# Side-chain changes in a minibinder against a commelinid protein kinase

The starting design is a 72-residue minibinder with three helices that lie against a protein-serine/threonine kinase from commelinids, possibly a single domain of that protein. All structures and binding effects described here are computed, not measured.

Target sequence: MASEPVARAVAEEVARWGGMRQTGVSLRYMMEFGARPTERNLLLSAQFLHKELPIRIARRALDLDSLPFGLSHKPAVLKVRDWYLDSFRDIRYFPEVSNQDDELAFTQMIKMIRVRHTNVVPTMALGVQQLKKDLGGTKAFPSGINEIHQFLDRFYMSRIGIRMLIDLHPTTVR

Starting binder sequence: VDFLDDDDDDDEEKWQEAMDRFGLAEGADLISDEFMRAFQKARREGDLEAYRRIARRILRFYDFAQRKFLGQ

Co-folded model of the target and the binder:
């Protein structure tokens, strides 16, 4: 069978975008756009998110691939990873946002992504339970548990940021 | 193998600590959604003073969440 060049290209793009620097004031920028929700500010907000969201989503996908003790391969974790990869692909395949019609379509896409990720937290909880079951309950876990705890902390905090960025984006309905 | 061995209780606490993080994240979702509803209401009503006041509370909550999850 021929390889999947598109799938390989997406994985390479995820690695590249996941290494980029996040903007430290992203929430503040979003709030400024919505203070005066003009057509131009909606466009600028969409353009900002078109660049910022794939960075954040790619980092989470990379984190999900690098979990210890086989956690990355538990069915629930693979499901969450696929949601993040689908969302990364959606944003990266979305063309440059240059006018109001583009902005409206982009807004609908990020709202769909928000809905896709509704169950990330309980699904990650299931993944940790799958790992616990597969390790026989207890004994091998304590030596690596800090790495899993640190991952969960970073992952959930970053998720709060992504949710807020999407929710702060202004809409045409005032 | 003595399956009544109490060593499993300490390891169970470590698994419970991982589960506690999921509860914290769900709680943070509820709090952030409440702030966001108020923010969106202020935006819809054109109440710029409330918009800015709630924006500052959202930023303070975000900073609090960072300390809670990531430690300072």
């Amino acid at each position: 069978m021929a390889s999947e060049p598109v799938a390989r290209a997406v994985a390479e793009e995820v690695a590249r975008w996941g290494g980029m620097r996040q903007t430290g004031v992203s929430l503040r920028y979003m709030m400024e756009f919505g203070a005066r929700p003009t057509e131009r500010n909606l466009l600028l907000s969409a353009q900002f998110l078109h660049k910022e969201l794939p960075i954040r989503i790619a980092r989470r996908a990379l984190d999900l691939d690098s979990l210890p003790f086989g956690l990355s391969h538990k069915p629930a974790v693979l499901k969450v990873r696929d949601w993040y990869l689908d969302s990364f692909r959606d944003i990266r395949y979305f063309p440059e946002v240059s006018n109001q019609d583009d902005e409206l379509a982009f807004t609908q896409m990020i709202k769909m992504i928000r809905v896709r990720h509704t169950n990330v937290v309980p699904t990650m909880a299931l993944g940790v339970q799958q790992l616990k079951k597969d390790l026989g309950g207890t004994k091998a876990f304590p030596s690596g548990i800090n790495e899993i705890h640190q991952f969960l902390d970073r992952f959930y905090m970053s998720r709060i940021g992504i949710r807020m960025l999407i929710d702060l984006h202004p809409t045409t309905v005032r | 193998v003595d399956f009544l061995d109490d060593d499993d209780d300490d390891d169970e606490e470590k698994w419970q600590e991982a589960m506690d993080r999921f509860g914290l994240a769900e709680g943070a979702d509820l709090i952030s959604d409440e702030f966001m509803r108020a923010f969106q209401k202020a935006r819809r009503e054109g109440d710029l003073e409330a918009y800015r006041r709630i924006a500052r509370r959202i930023l303070r909550f975000y900073d609090f969440a960072q300390r809670k999850f990531l430690g300072q």

Binder helix 1 rests W15 and F22 on a surface around target V128, while its R21 forms a salt bridge with target D153. On helix 2, D29 and D33 pair with target arginines, and M36 lies against target M164, D167 and L168. Helix 3 spreads Y51, I58, L59, Y62, F69 and L70 over a largely nonpolar surface that includes target L27, M31, M157 and I160.

Each mutant is made from the best design so far, called the baseline, and compared with it.

## D29N

The D29N mutant is predicted to bind more weakly than the baseline. Binder D29 forms salt bridges with target R159 and R163, whereas asparagine keeps only a hydrogen bond to R163. Because the side chains are similar in size, the lost negative charge is the likely cause. The starting design remains the baseline.

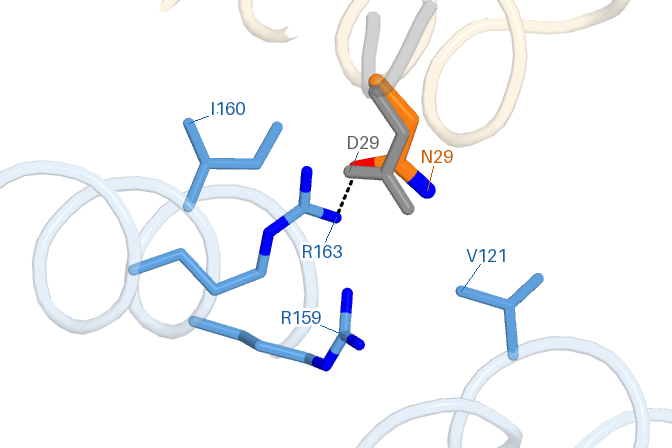
D29N near target V121, R159, I160 and R163, with the old side chain gray, the new one orange and target residues blue. These views use one predicted model apiece and draw its polar contacts as dashes; a bond that most other predictions lack is treated as absent in the text.

## A18I

Introduced into the binder, A18I leaves the predicted affinity about the same. Binder A18 only grazes target V128, H149 and L152. Isoleucine reaches H149 properly, but binder E17 leaves that histidine and R21 loses packing against target L152 and D153. The added bulk appears to trade one contact for others, and the change is not kept.

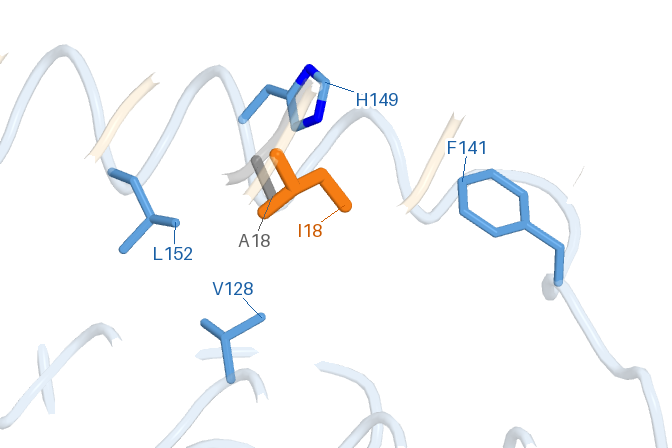
A18I with target V128, F141, H149 and L152.

## M36V

M36V is expected to come out ahead of the baseline. Methionine touches target M164, D167 and L168, and the shorter valine retains only D167. Elsewhere, binder F39 gains target M31, L59 gains R28, and Y62 gains T23 while leaving M164. A compact side chain may let helices 2 and 3 settle more favorably. This mutant becomes the baseline.

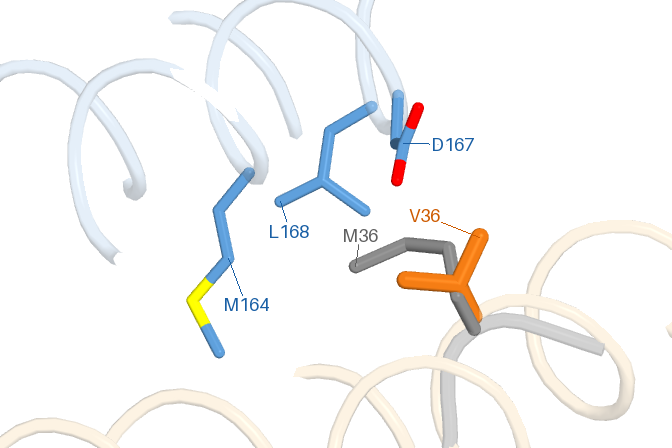
M36V with target M164, D167 and L168.

## L59M and Y62S

Against the baseline, L59M with Y62S is much weaker in the prediction. Binder Y62 hydrogen-bonds to the backbone of target M20 and covers T23, G24, L27 and M157, while serine scarcely reaches L27. Methionine at 59 keeps target M31 but loses R28. Removing the ring plausibly leaves a nonpolar hollow empty, although the effects of the two changes are not separated. Neither is kept.

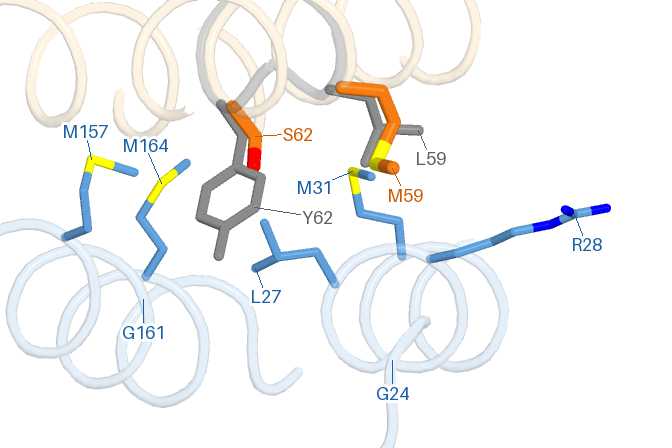
Y62S and L59M with target G24, L27, R28, M31, M157, G161 and M164.

## I58L

With I58L installed, the design is modelled as a far inferior binder. Binder I58 bridges target M31 and M164, whereas leucine contacts M164 and L168. Binder Q40 and R43 also lose their hydrogen bonds to the backbone of target D167 and L168. The isomers are equally large and similarly hydrophobic, so branching pattern probably matters here. I58 stays.

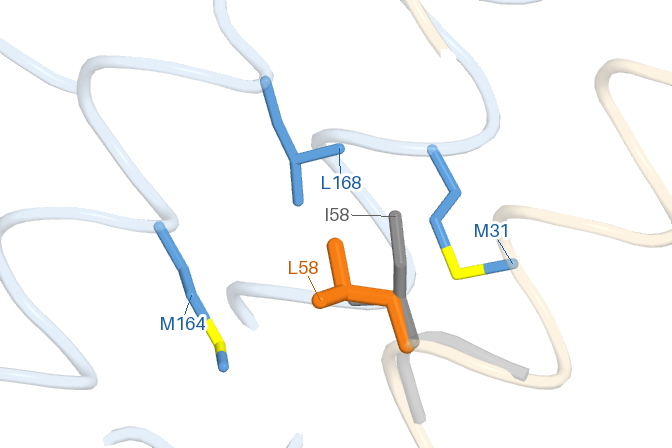
I58L with target M31, M164 and L168.

## M19Q and F69L

The mutant carrying M19Q and F69L is predicted to bind much more weakly than the baseline. Binder M19 rests on target Q129, but glutamine finds no stable partner. F69 spans target D153, Y156, M157 and I160, while leucine touches R154 and M157. The binder shifts on the target, and its E12 and K14 lose contacts. Reduced nonpolar coverage at either position could be responsible, and both changes are dropped.

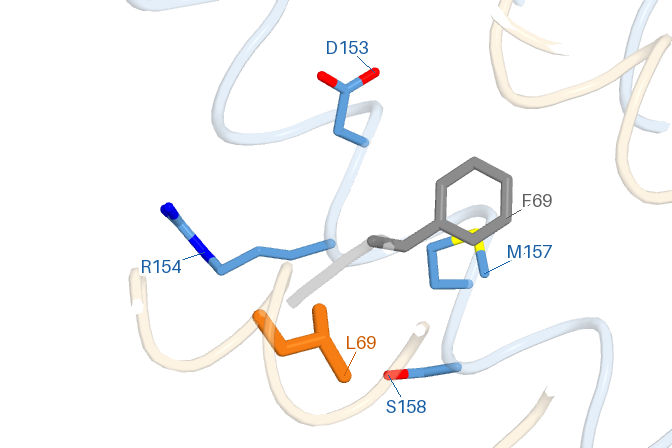
F69L with target D153, R154, M157 and S158, with the old binder superimposed on the new pose.

## D33Y and A65N

Together, D33Y and A65N severely compromise the predicted affinity. In the baseline, binder D33 forms salt bridges with target R114 and R163, despite the like charge of nearby D167, and A65 lies against target M157. The mutant cannot be placed reliably, so its contacts are unknown. Lost charge pairing and a polar amide against methionine are both possible causes. The baseline stands.

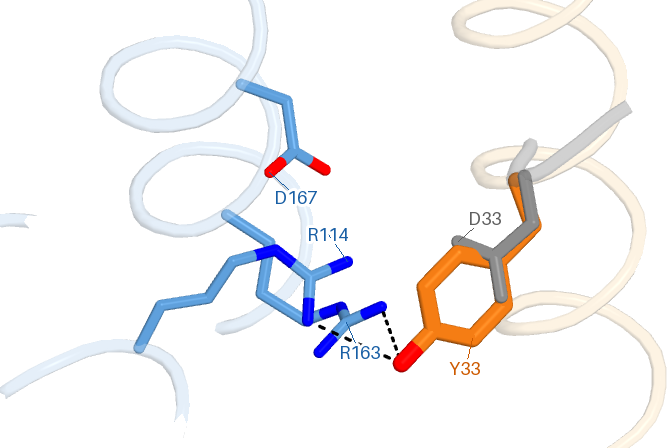
D33Y with target R114, R163 and D167.

## L70K

L70K should come out roughly level with the baseline, according to the prediction. Binder L70 touches target M20, D153, R154 and M157, while lysine makes no lasting contact, and binder Y62 loses target T23. The leucine packing therefore seems dispensable, perhaps because a flexible lysine near the chain end can turn toward solvent. The change is not kept.

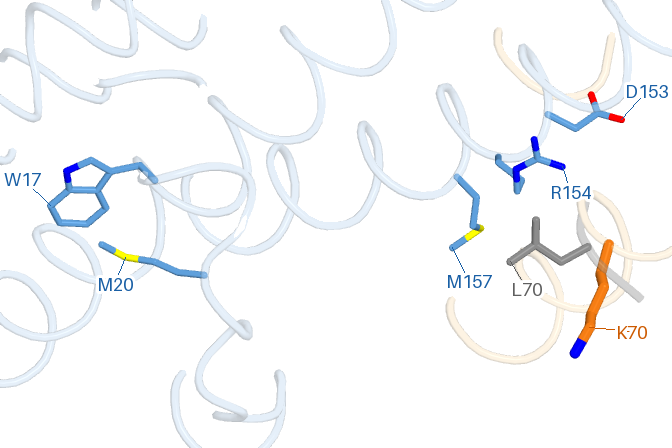
L70K with target W17, M20, D153, R154 and M157.

## M19Q and Y51F

Relative to the baseline, M19Q with Y51F is computed to be much weaker. Phenylalanine preserves the packing of binder Y51 on target M31, G34 and A35, but lacks the hydroxyl that hydrogen-bonds to the backbone of M31 and A35. Q19 again has no stable partner, and the binder again shifts. Since both shifted mutants contain M19Q, the hydroxyl cannot be blamed alone. Neither change is retained.

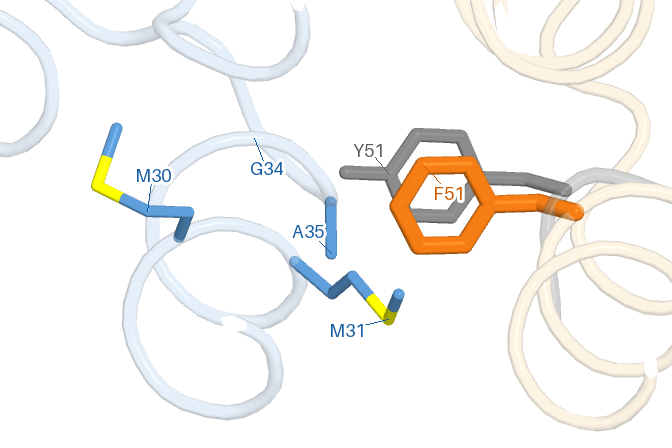
Y51F with target M30, M31, G34 and A35.

## Y62F and A65L

With Y62F and A65L installed, the design is predicted to be a roughly equivalent binder. Binder F62 gives up the hydrogen bond to target M20 but keeps the ring contacts and adds G161 and M164. L65 extends from target M157 to I160, while binder A28 loses I160 and both I58 and F61 lose M164. The hydroxyl at 62 appears expendable, at least alongside L65. The baseline is unchanged.

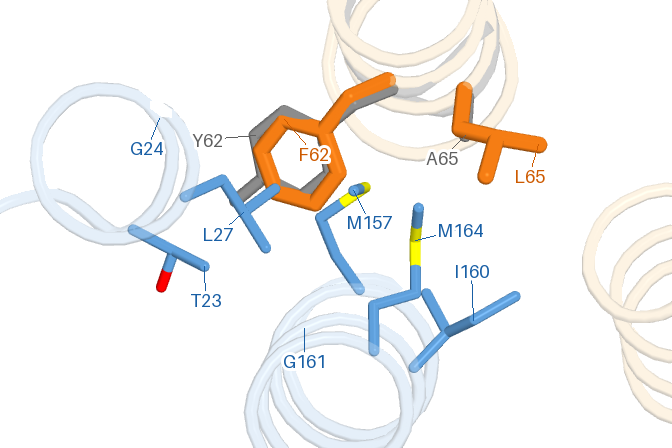
Y62F and A65L with target T23, G24, L27, M157, I160, G161 and M164.

## E17D and R21Y

The E17D and R21Y mutant is expected to bind much more weakly than the baseline. Binder R21 pairs with target D153, hydrogen-bonds to the H149 backbone and lies along L152 and Y156. Tyrosine only brushes H149, and the shorter D17 loses the contact that E17 makes with that histidine. Binder K14 and W15 also leave target I145, suggesting that helix 1 loosens. Both changes are discarded.

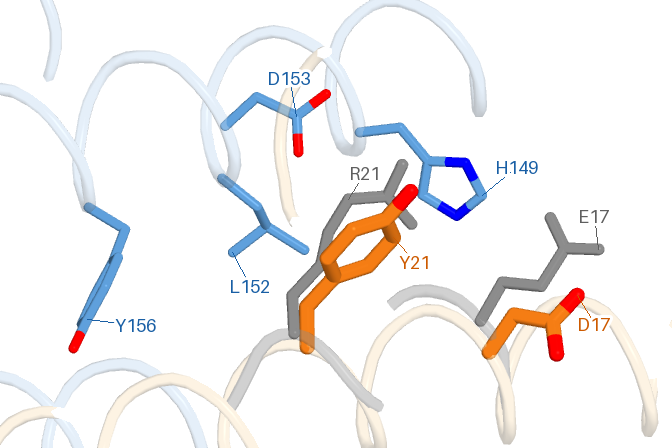
R21Y and E17D with target H149, L152, D153 and Y156.

## Q66L and L70E

Introducing Q66L and L70E sharply reduces the modelled affinity. Binder position 66 contacts target M157 before and after, but E70 gives up the leucine packing and only skims target D153. Lysine at 70 also loses that packing with little effect, so repulsion between E70 and D153 is a more plausible explanation. A contribution from Q66L cannot be excluded, and neither change is kept.

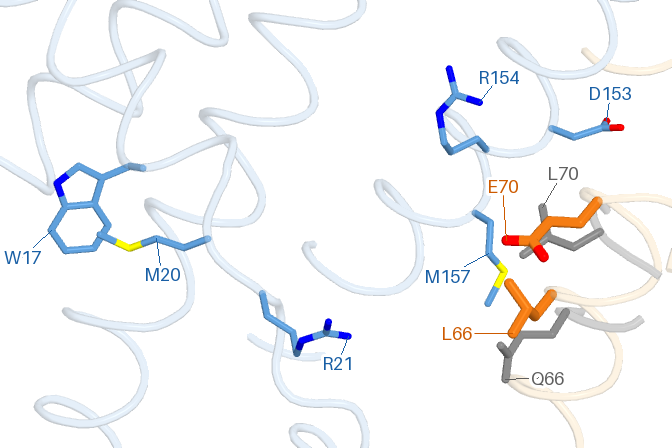
L70E and Q66L with target W17, M20, R21, D153, R154 and M157.

## Y51I

Y51I is predicted to fall far behind the baseline. Isoleucine still touches target M31 and A35, but loses G34 and the backbone hydrogen bonds. New contacts from binder F39 and R43 to target G34 evidently do not compensate. This single change shows that tyrosine matters here, and the Y51F mutant is consistent with a role for its hydroxyl. Y51 stays.

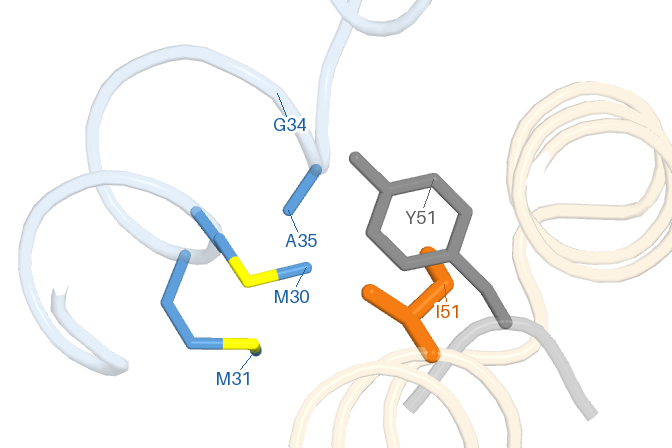
Y51I with target M30, M31, G34 and A35.

## F22I and R43S

Compared with the baseline, F22I with R43S is much weaker in the model. Binder position 22 contacts target A125 with either side chain. R43 lies against target G34 and P170 and hydrogen-bonds to the L168 backbone, whereas serine only bonds to the G34 backbone. The contacts point toward the lost reach of arginine, although F22I may also contribute. The pair is not kept.

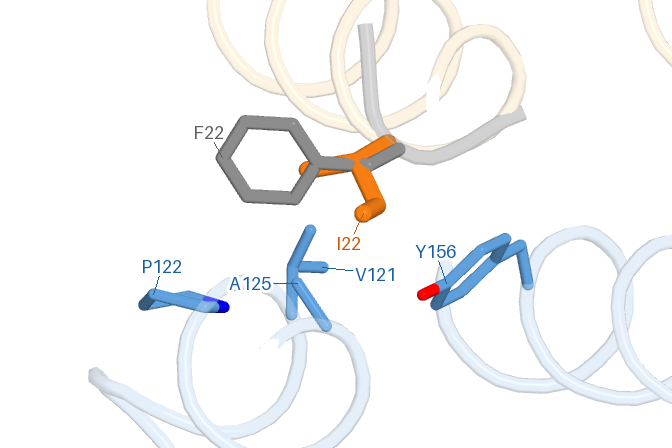
F22I with target V121, P122, A125 and Y156.

## D5S and R21Y

With D5S and R21Y installed, the design is expected to be a far poorer binder. Binder position 5 lies in a loop and has no lasting target contact in either form. Y21 loses the arginine's interactions, including the salt bridge to target D153, and binder K14 and W15 again leave target I145. The similar result with two different accompanying changes makes R21Y the likely cause. The baseline stands.

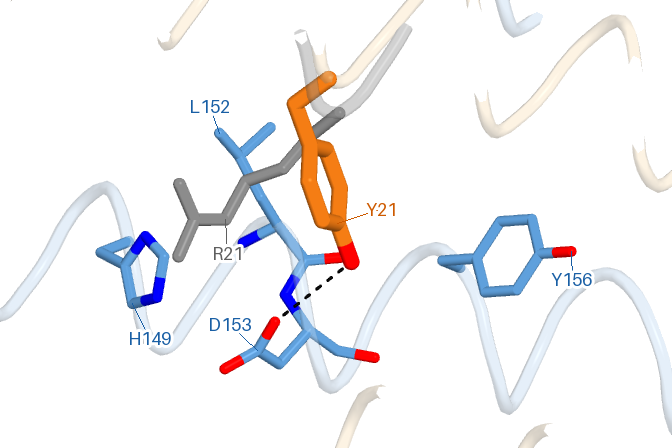
R21Y with target H149, L152, D153 and Y156.

## A55G and Y62W

The mutant with A55G and Y62W is predicted to bind more strongly than the baseline. Binder W62 loses target M20 and G24, keeps T23, L27 and M157, and adds I160, G161 and M164. G55 has little of alanine's contact with target M31. Binder S32 gains target M164 and R43 gains P37, while E12 and K14 lose contacts. The larger ring plausibly fills the hollow better, though neither change is tested alone. Both are carried forward.

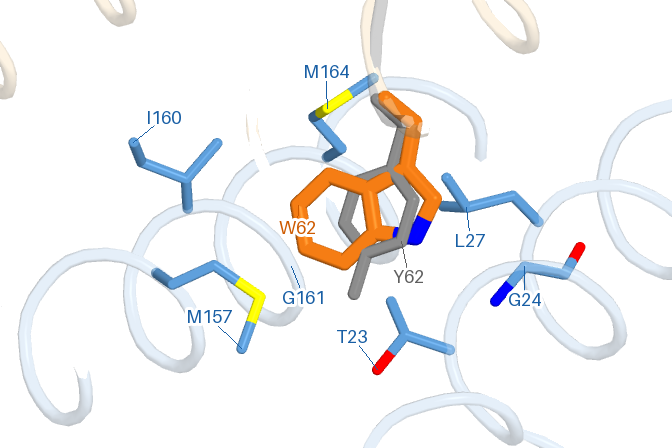
Y62W with target T23, G24, L27, M157, I160, G161 and M164.

## The resulting design

The best design overall carries M36V, A55G and Y62W and is predicted to bind more strongly than the starting design. Its interface is modelled with confidence and rests on helices 2 and 3.

Final binder sequence: VDFLDDDDDDDEEKWQEAMDRFGLAEGADLISDEFVRAFQKARREGDLEAYRRIGRRILRFWDFAQRKFLGQ

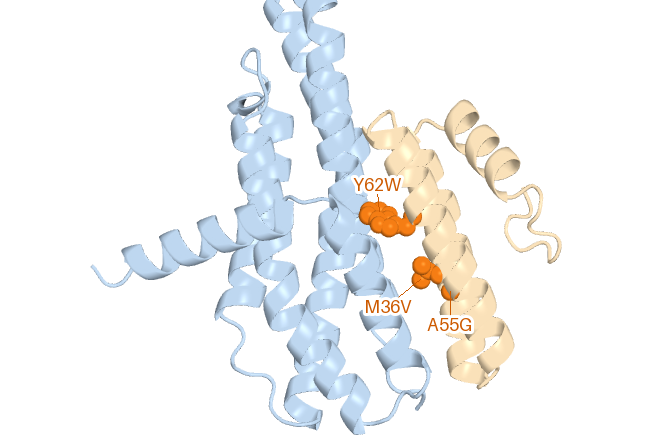
The whole final complex, with the target pale blue, the binder pale orange and side chains that differ from the start as orange spheres.

## What the predictions favor against this target

On binder helix 3, the predictions favor a large aromatic residue at 62, between target L27, M157 and M164, with tryptophan faring best in combination with G55. They favor tyrosine at 51, where it reaches the target backbone, and isoleucine over leucine at 58, against target M31. L59 and F69 extend this nonpolar face, although the evidence for them comes only from paired changes.

On helix 2, the predictions favor a negative charge at 29, facing target R159 and R163, and compact valine over methionine at 36. Paired changes also support keeping acidic D33 and long R43. On helix 1, R21 and possibly M19 are worth retaining, with the caveat that this helix is not among the main contacts of the final design.

Changes to avoid include neutralizing 29, replacing Y51 with isoleucine and putting tyrosine at 21, and probably also a small polar residue at 62 or an acid at 70, near target D153. Contact number alone is a poor guide, since V36 touches less of the target than methionine yet improves predicted binding.